Engineer: How does a binder cover exposed aromatic and aliphatic side chains while accommodating the charged loops around them? That is the problem at this site on a WG repeat-containing protein from Hydrogenothermaceae.

The target sequence, possibly one domain, is: MFNKFSYYFKEGLPKGESDYFIATEEELDRNNPLKDLKKVKWAIYDKNGKRVSDFYDWISPLGIVKGQSEYFRATKNGKEAIFTLEKQVTDWFDKIRDRGALTGESDYFWGKLNGFYALYDIKTGEKITENYKSSVIAGAVVGRSNYIVGSYGEEIFFIVDIGTGQKVSKDFDEHKLIEILKHGDLEKALKEINKGGVNPP

The starting minibinder is: MKKDRSLKVKLEVEGKTYDISFKQKGDVVKATVLIKSKKGSEKFTAFDLDGEVEVKNSDNKEYIQIARILFIFFFDLVNQ

Here is the predicted structure of the unmutated complex.
């Protein structure tokens, strides 16, 4: 079945992850796919080889193809949006981080517009947060709390409660952020940051 | 369980040579891409994490397109 396509993604049906796979109908040189880089378009196909999406410049393998959600993220003309097989669900963004609604981890996604990220609710379309320079994959976006990590740049970070919109922690640097992300628990990190962290490891 | 892998590939397209070094550590694949031509050379680094591809310190759309295709190529090569 799959050998009828010049290229198809390893994710999805080829690995038994779903009834869908991503492939191109463009004939590519499998020994040097860069020769046809600008011509390639991708689509989602079902288990019978029927195309079930439009053609896009790129499709992330996360979401419906990996059996994680009903969604997929596609790129067209340098912009990105999230879709179901039936419709476009979000507006076009300069970039969308894959974790969150796409992967079935929450109802949120990080969307980039005009050089800034914000958290959005995929069900309502509402912008949940103000603009940040970062899109940290932790907390609410992965379904692990009501907190996110915010930043206005210069490697200065803080924790925000998305329910109130308020910054709830002292500022911390990138070194501390990396340490926090090893555990991925913003509730625990918040308590330690605000208490002054008696004997942190 | 993800594997640690390393692979170097050379590709030529329209007078340009692409020297690519792939390194996979767990779920992350790094590609270092050196592009050589008669006019000189340029280099970028890209990462693939669970299908999300980013170019280090750049929003260069051409580099992102190259990287996306190169990571598909890498996975095609190592998973056959």

Analyst: Its helix lies across target Y7, F9, P33, L34, L37, W42 and W58, with strands alongside. All structures and outcomes here are computed, not measured. Each mutant is compared with the baseline, the best design so far.

Engineer: Binder V13, on the first strand, touches target L34 and K35, and Q65, on the helix, touches target L37. Do V13A and Q65R leave predicted binding better or worse?

Analyst: Better, and this becomes the baseline. A13 keeps L34 and R65 keeps L37, while binder G51 gains a backbone hydrogen bond to target E11 and binder F73 reaches target Y7. The binder may settle more snugly, though neither edit can be credited alone.

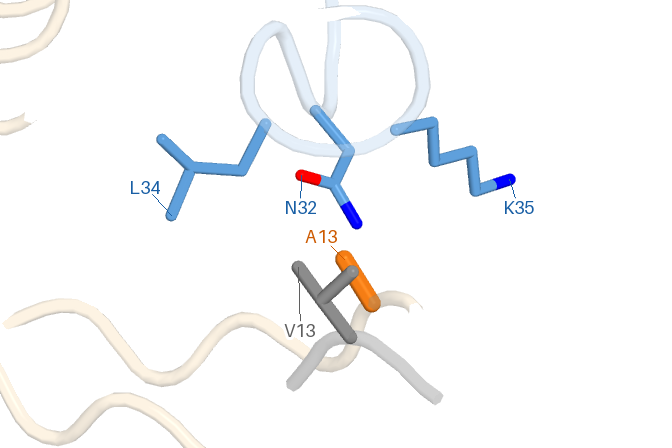
V13A beside target N32, L34 and K35, with the old side chain gray, the new one orange and the target's residues blue. These views use one predicted model apiece and draw its polar contacts as dashes; the text goes by what most predictions agree on, which may be fewer bonds.

Engineer: Binder E52, on a strand, meets target L62 and D98; helix residue I72 meets target Y7, F9, W42 and W58. Could E52Y with I72L boost affinity?

Analyst: No, predicted binding falls. Y52 hydrogen-bonds to target R97, but L72 loses Y7 and W58, and the G51 hydrogen bond disappears. Leucine's shape may suit this aromatic cluster less well.

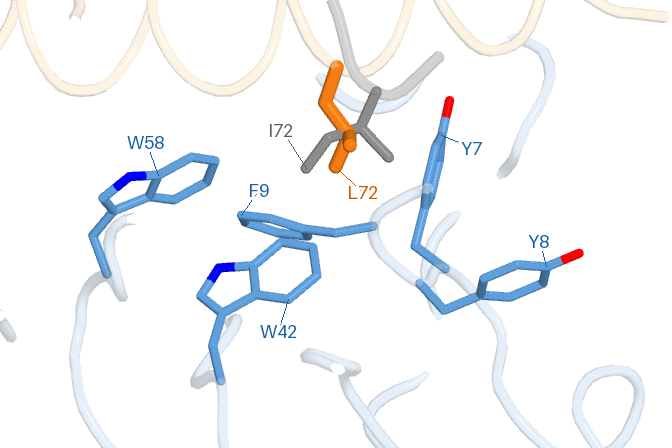
I72L with target Y7, F9, W42 and W58.

Engineer: Binder F75, on the helix, rests against target K10. Say whether F75S raises binding.

Analyst: It lowers predicted binding. Serine only grazes K10, and new salt bridges elsewhere don't compensate. The ring probably matters because it covers the lysine's hydrocarbon stem.

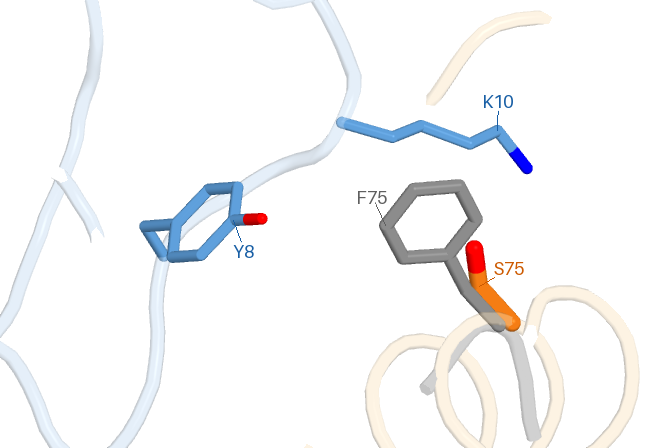
F75S with target Y8 and K10.

Engineer: Binder I69, on the helix, sits against target P33, L37 and W42. Would I69W be preferred over the baseline?

Analyst: No, the baseline is predicted to bind far better. Tryptophan additionally reaches target Y7, L28 and V40, but binder F73 loses Y7. Despite its wider reach, the ring probably crowds this hydrophobic patch.

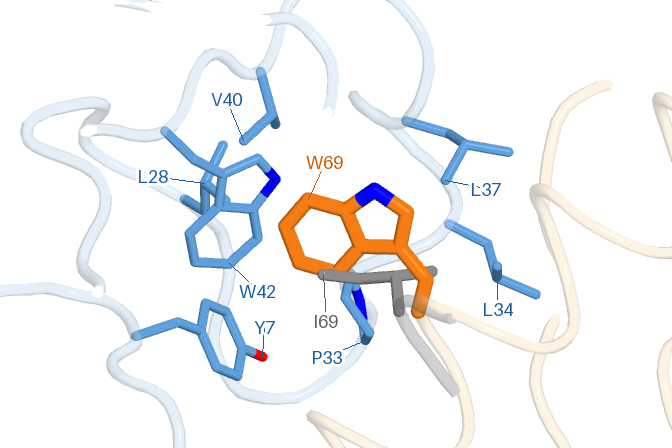
I69W among target Y7, L28, P33, L37, V40 and W42.

Engineer: Binder L11, on the first strand, touches target N32 and L34. On the helix, R65 contacts target L37, I66 grazes L34 and L37, and R68 lies against target W58. Do L11E, R65I, I66V and R68F leave binding unchanged?

Analyst: No, predicted binding drops sharply and the binder shifts. F68 reaches target F9, W42 and W58, I65 moves to W58 and V66 meets L34, but the glutamate scarcely engages. A charge beside hydrophobic L34 may be costly, though the edits aren't separable.

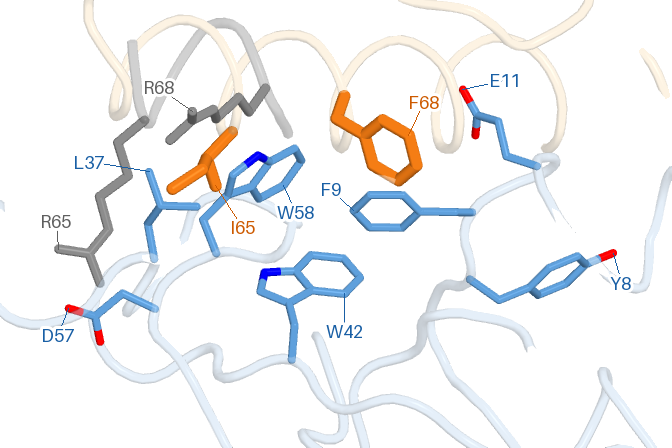
R68F and R65I with target F9, L37, W42 and W58.

Engineer: Binder loop residue D50 forms salt bridges with target K15 and K66, helix residue K61 hydrogen-bonds to target G78's backbone, and D76, further along the helix, meets target Y7 and pairs with R30. With L11 still against N32 and L34, is the L11N, D50Y, K61S, D76Q mutant predicted to bind more strongly?

Analyst: No, much more weakly. Q76 hydrogen-bonds to target Y8's backbone, but N11 and Y50 make only glancing contact and S61 has no stable partner. Lost salt bridges and poorer cover of L34 could both contribute.

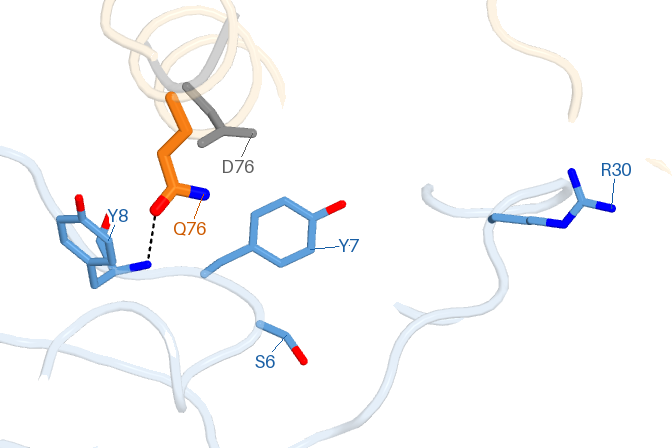
D76Q with target S6, Y7, Y8 and R30.

Engineer: Take E52R, K61R, R65P and I69T. The old residues touch target L62 and D98, G78, L37, and the P33 patch, respectively. Is predicted binding better or worse?

Analyst: Far worse. R61 pairs with target E80, P65 meets W58 and T69 stays by P33, but R52 finds no lasting partner. Proline may strain the helix, and threonine brings a hydroxyl into hydrophobic surroundings.

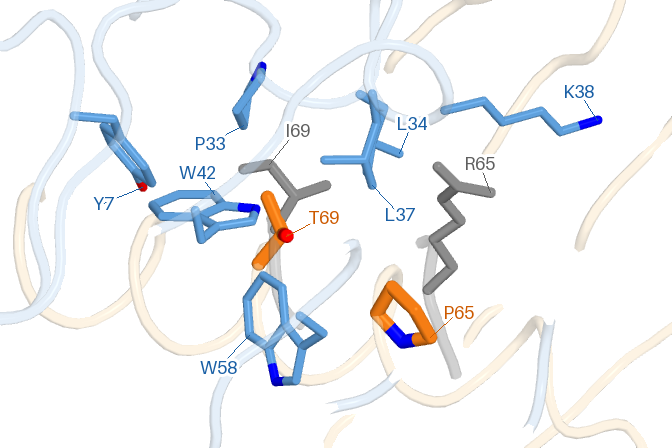
I69T and R65P with target P33, L34, L37 and W58.

Engineer: Binder I72 contacts target Y7, F9, W42 and W58. Could I72V alone boost affinity?

Analyst: Yes, predicted binding rises, and this is the new baseline. Valine touches the same rings, so the contacts don't explain the gain. Dropping one carbon while keeping the branch near the backbone may ease a tight fit.

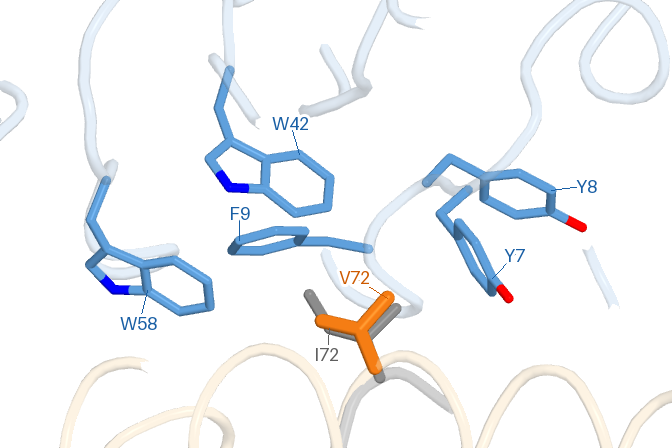
I72V with target Y7, F9, W42 and W58.

Engineer: Binder Y18, on the second strand, touches target L34. K61 bonds to target G78, V72 occupies the aromatic cluster and D76 pairs with target R30. Say whether Y18M, K61L, V72F and D76F raise binding.

Analyst: They greatly lower predicted binding, and the pose changes. M18 keeps L34, L61 meets target T75, and F76 touches R30 without a salt bridge. F72 contacts target S6 and Y7 but leaves F9, W42 and W58, suggesting it is too large for the cluster.

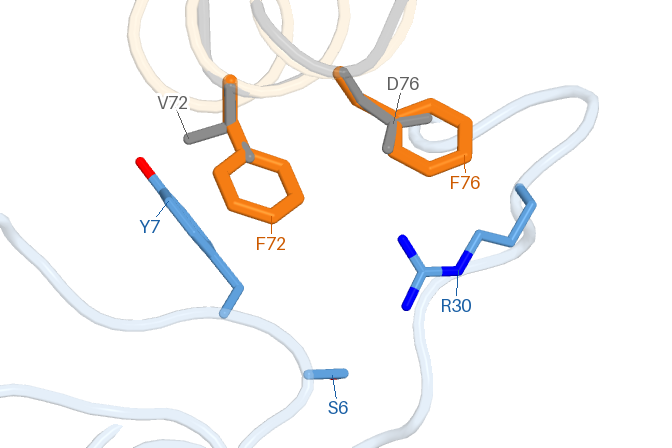
V72F and D76F with target S6, Y7 and R30, the old binder laid onto the new pose.

Engineer: Binder L11 lies against target N32 and L34. Would L11F be preferred?

Analyst: No, the baseline is predicted to bind better. Phenylalanine spans target N31 through L34, but binder I69 loses P33 and binder F73 loses N31. The ring may keep the helix from seating against that loop.

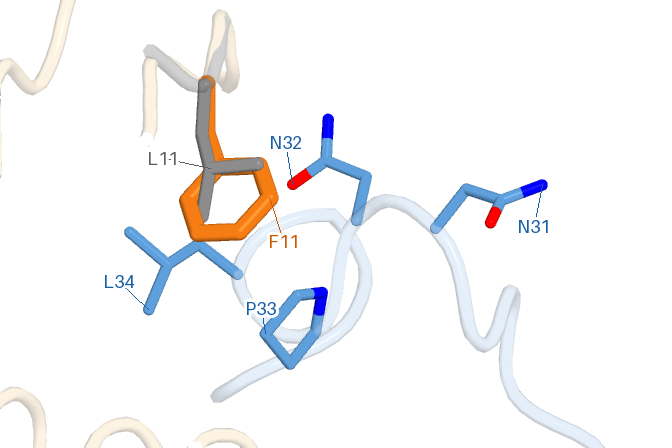
L11F along target N31, N32, P33 and L34.

Engineer: Binder A13 touches target L34 and K35, and Y18 also covers L34. Do A13L and Y18A leave binding unchanged?

Analyst: No, predicted binding falls steeply. L13 retains only L34, which A18 hardly reaches. Added bulk on one strand apparently cannot replace the ring on the next, although either edit could be responsible.

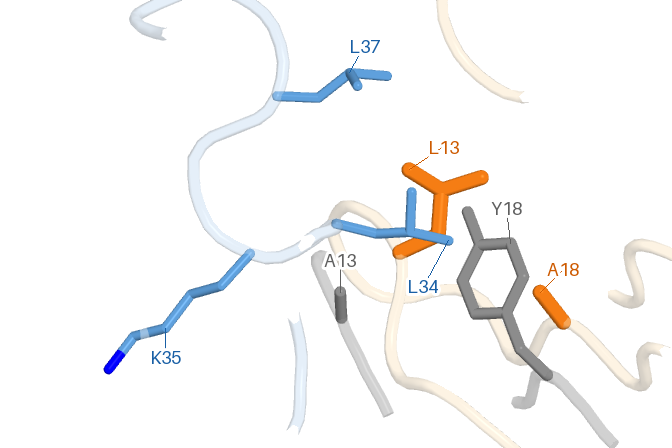
A13L and Y18A with target L34, K35 and L37.

Engineer: In this baseline, binder E52 hydrogen-bonds to target S60, forms a salt bridge with R73 and touches L62 and D98. V72 sits among the aromatics. Is E52D with V72I predicted to bind more strongly?

Analyst: No, far more weakly. D52 loses S60, R73 and L62 yet stays near negatively charged D98, and I72 misses W58. Aspartate seems too short to reach glutamate's partners, and the other edit reverses an earlier gain.

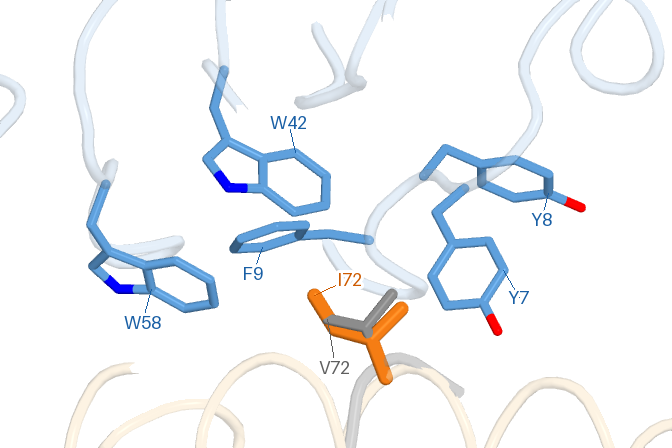
V72I with target Y7, F9, W42 and W58.

Engineer: Next are L11W, D50N, F73Y and D76V. L11 touches target N32 and L34, D50 now only brushes target K10, E11 and P61, helix residue F73 covers target Y7, N31 and P33, and D76 pairs with R30. Better or worse?

Analyst: Far worse, by prediction. W11 hydrogen-bonds to N31's backbone, but Y73 loses N31, and N50 and V76 make little contact. Binder I69 loses P33, as with L11F, so a ring at 11 may again be intruding.

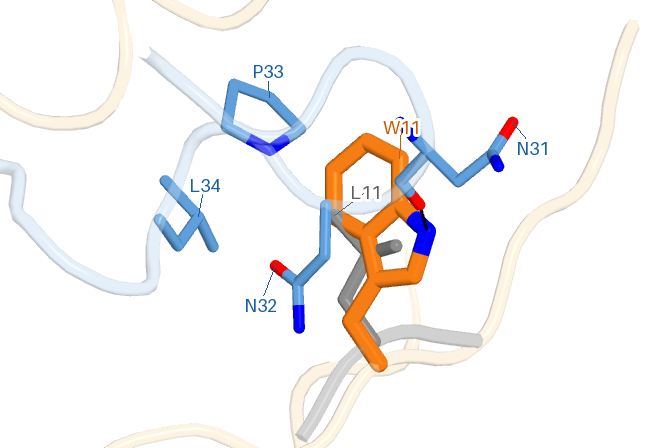
L11W along target N31, N32, P33 and L34.

Engineer: Binder G51, in a loop, makes a backbone hydrogen bond to target E11. Could G51I boost affinity?

Analyst: No, predicted binding is much weaker. I51 meets target D98 instead, and binder E52 loses target L62. Glycine probably permits a close approach or backbone turn that a branched side chain cannot.

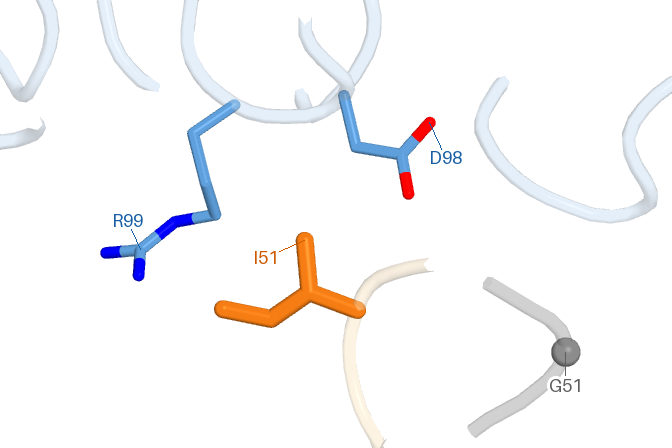
G51I with target D98 and R99, the old binder laid onto the new pose.

Engineer: Binder I20 and D48, on strands, and F71, on the helix, have no consistent target contact; D76 pairs with target R30. Say whether I20V, D48A, F71N and D76Q raise binding.

Analyst: They do in the prediction, and all carry forward. V20, A48 and N71 remain out of contact, while Q76 trades the salt bridge for hydrogen bonds to the backbone of target S6 and Y8, and rests against Y7 and Y8. That plausibly helps, but D76Q also appeared in a much weaker mutant, and the other edits may act indirectly.

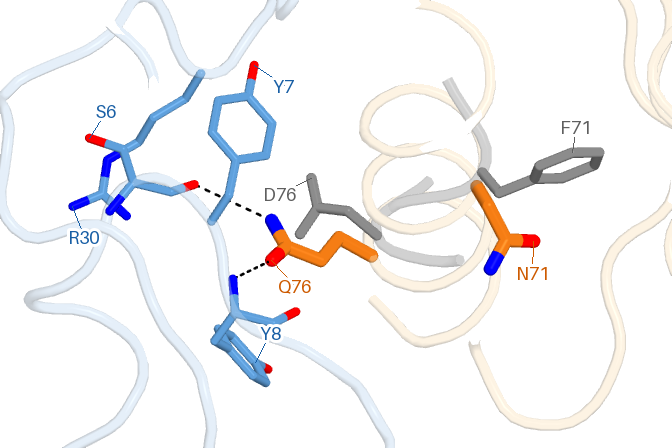
D76Q and F71N with target S6, Y7, Y8 and R30.

Engineer: Binder D50 pairs with target K66 in this baseline, and I69 touches target P33, V40 and W42. Would D50H with I69F be preferred?

Analyst: No, the baseline is predicted to bind far better. H50 loses the salt bridge. F69 reaches target Y7, L28, L34 and L37 but leaves V40 and W42, while binder I66 and L70 lose L34. As with I69W, crowding is plausible.

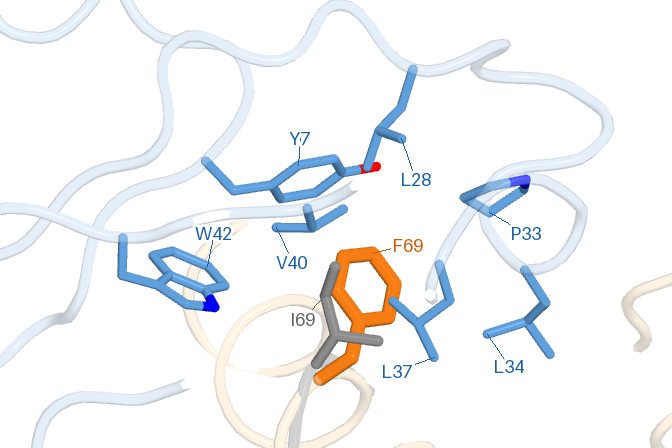
I69F among target Y7, L28, P33, L34, L37, V40 and W42.

Engineer: Binder L11 covers target N32 through L34, G51 bonds to target E11, R65 touches target L37, and helix residue L70 touches L34. Do L11R, G51K, R65L and L70T leave binding unchanged?

Analyst: No, predicted binding drops greatly, and the placement is too uncertain to read contacts. Polar groups around L34 and the loss of glycine are possible causes.

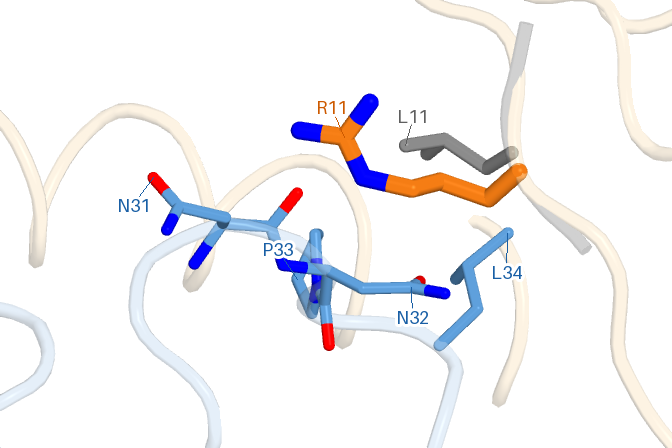
L11R with target N31, N32, P33 and L34, the mutant laid onto the earlier design's pose.

Engineer: Binder Y18 and L70 touch target L34, R65 touches L37 and R68 touches W58. Is the Y18R, R65Y, R68K, L70K mutant predicted to bind more strongly?

Analyst: No, far more weakly, with no reliable binding arrangement. Surrounding L34 with positive charges may be unfavorable, but no edit is isolated.

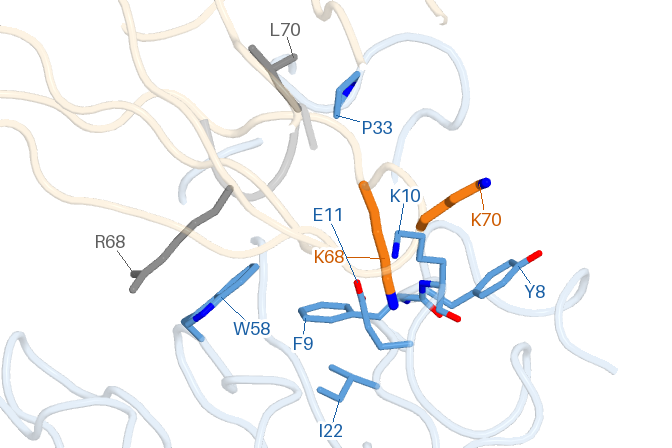
R68K and L70K with target F9, P33 and W58, the mutant laid onto the earlier design's pose.

Engineer: Which design is best overall?

Analyst: The one carrying V13A, I20V, D48A, Q65R, F71N, I72V and D76Q. It is predicted to bind far better than the start, with a confidently modelled interface.

Its sequence is: MKKDRSLKVKLEAEGKTYDVSFKQKGDVVKATVLIKSKKGSEKFTAFALDGEVEVKNSDNKEYIRIARILNVFFFQLVNQ

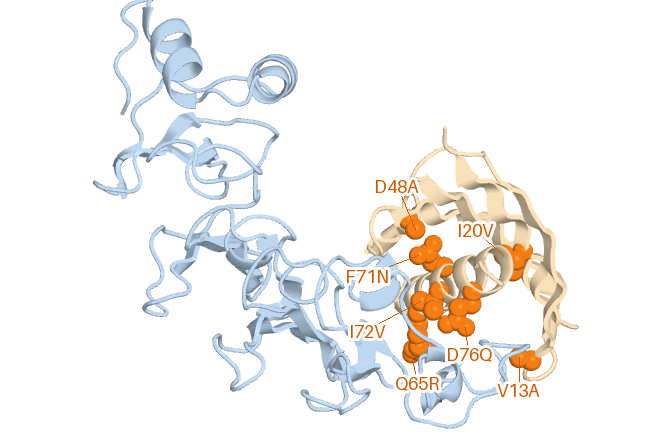
The final complex, target pale blue and binder pale orange, with side chains that differ from the start as orange spheres.

Engineer: What does this target want from a binder?

Analyst: The predictions favor compact aliphatic side chains at the center: binder V72 against target Y7, F9 and W42, I69 against P33, V40 and W42, and L11 along N32 to L34. They also favor glycine at binder 51, bonding to target E11, and phenylalanine at 75, covering target K10.

Support for the rest comes from combined edits. Binder A13, Y18, I66 and L70 surround target L34, F73 covers Y7 and P33, and R65 and R68 lie against L37 and W58. At the rim, binder E52 reaches target S60 and R73, D50 pairs with K66, and Q76 bonds to the backbone of S6 and Y8.

The predictions argue against rings at binder 11, 69 or 72, charges around target L34, a shorter acid at binder 52 and bulk at 51. On this surface, a side chain that fits tends to fare better than one that simply touches more.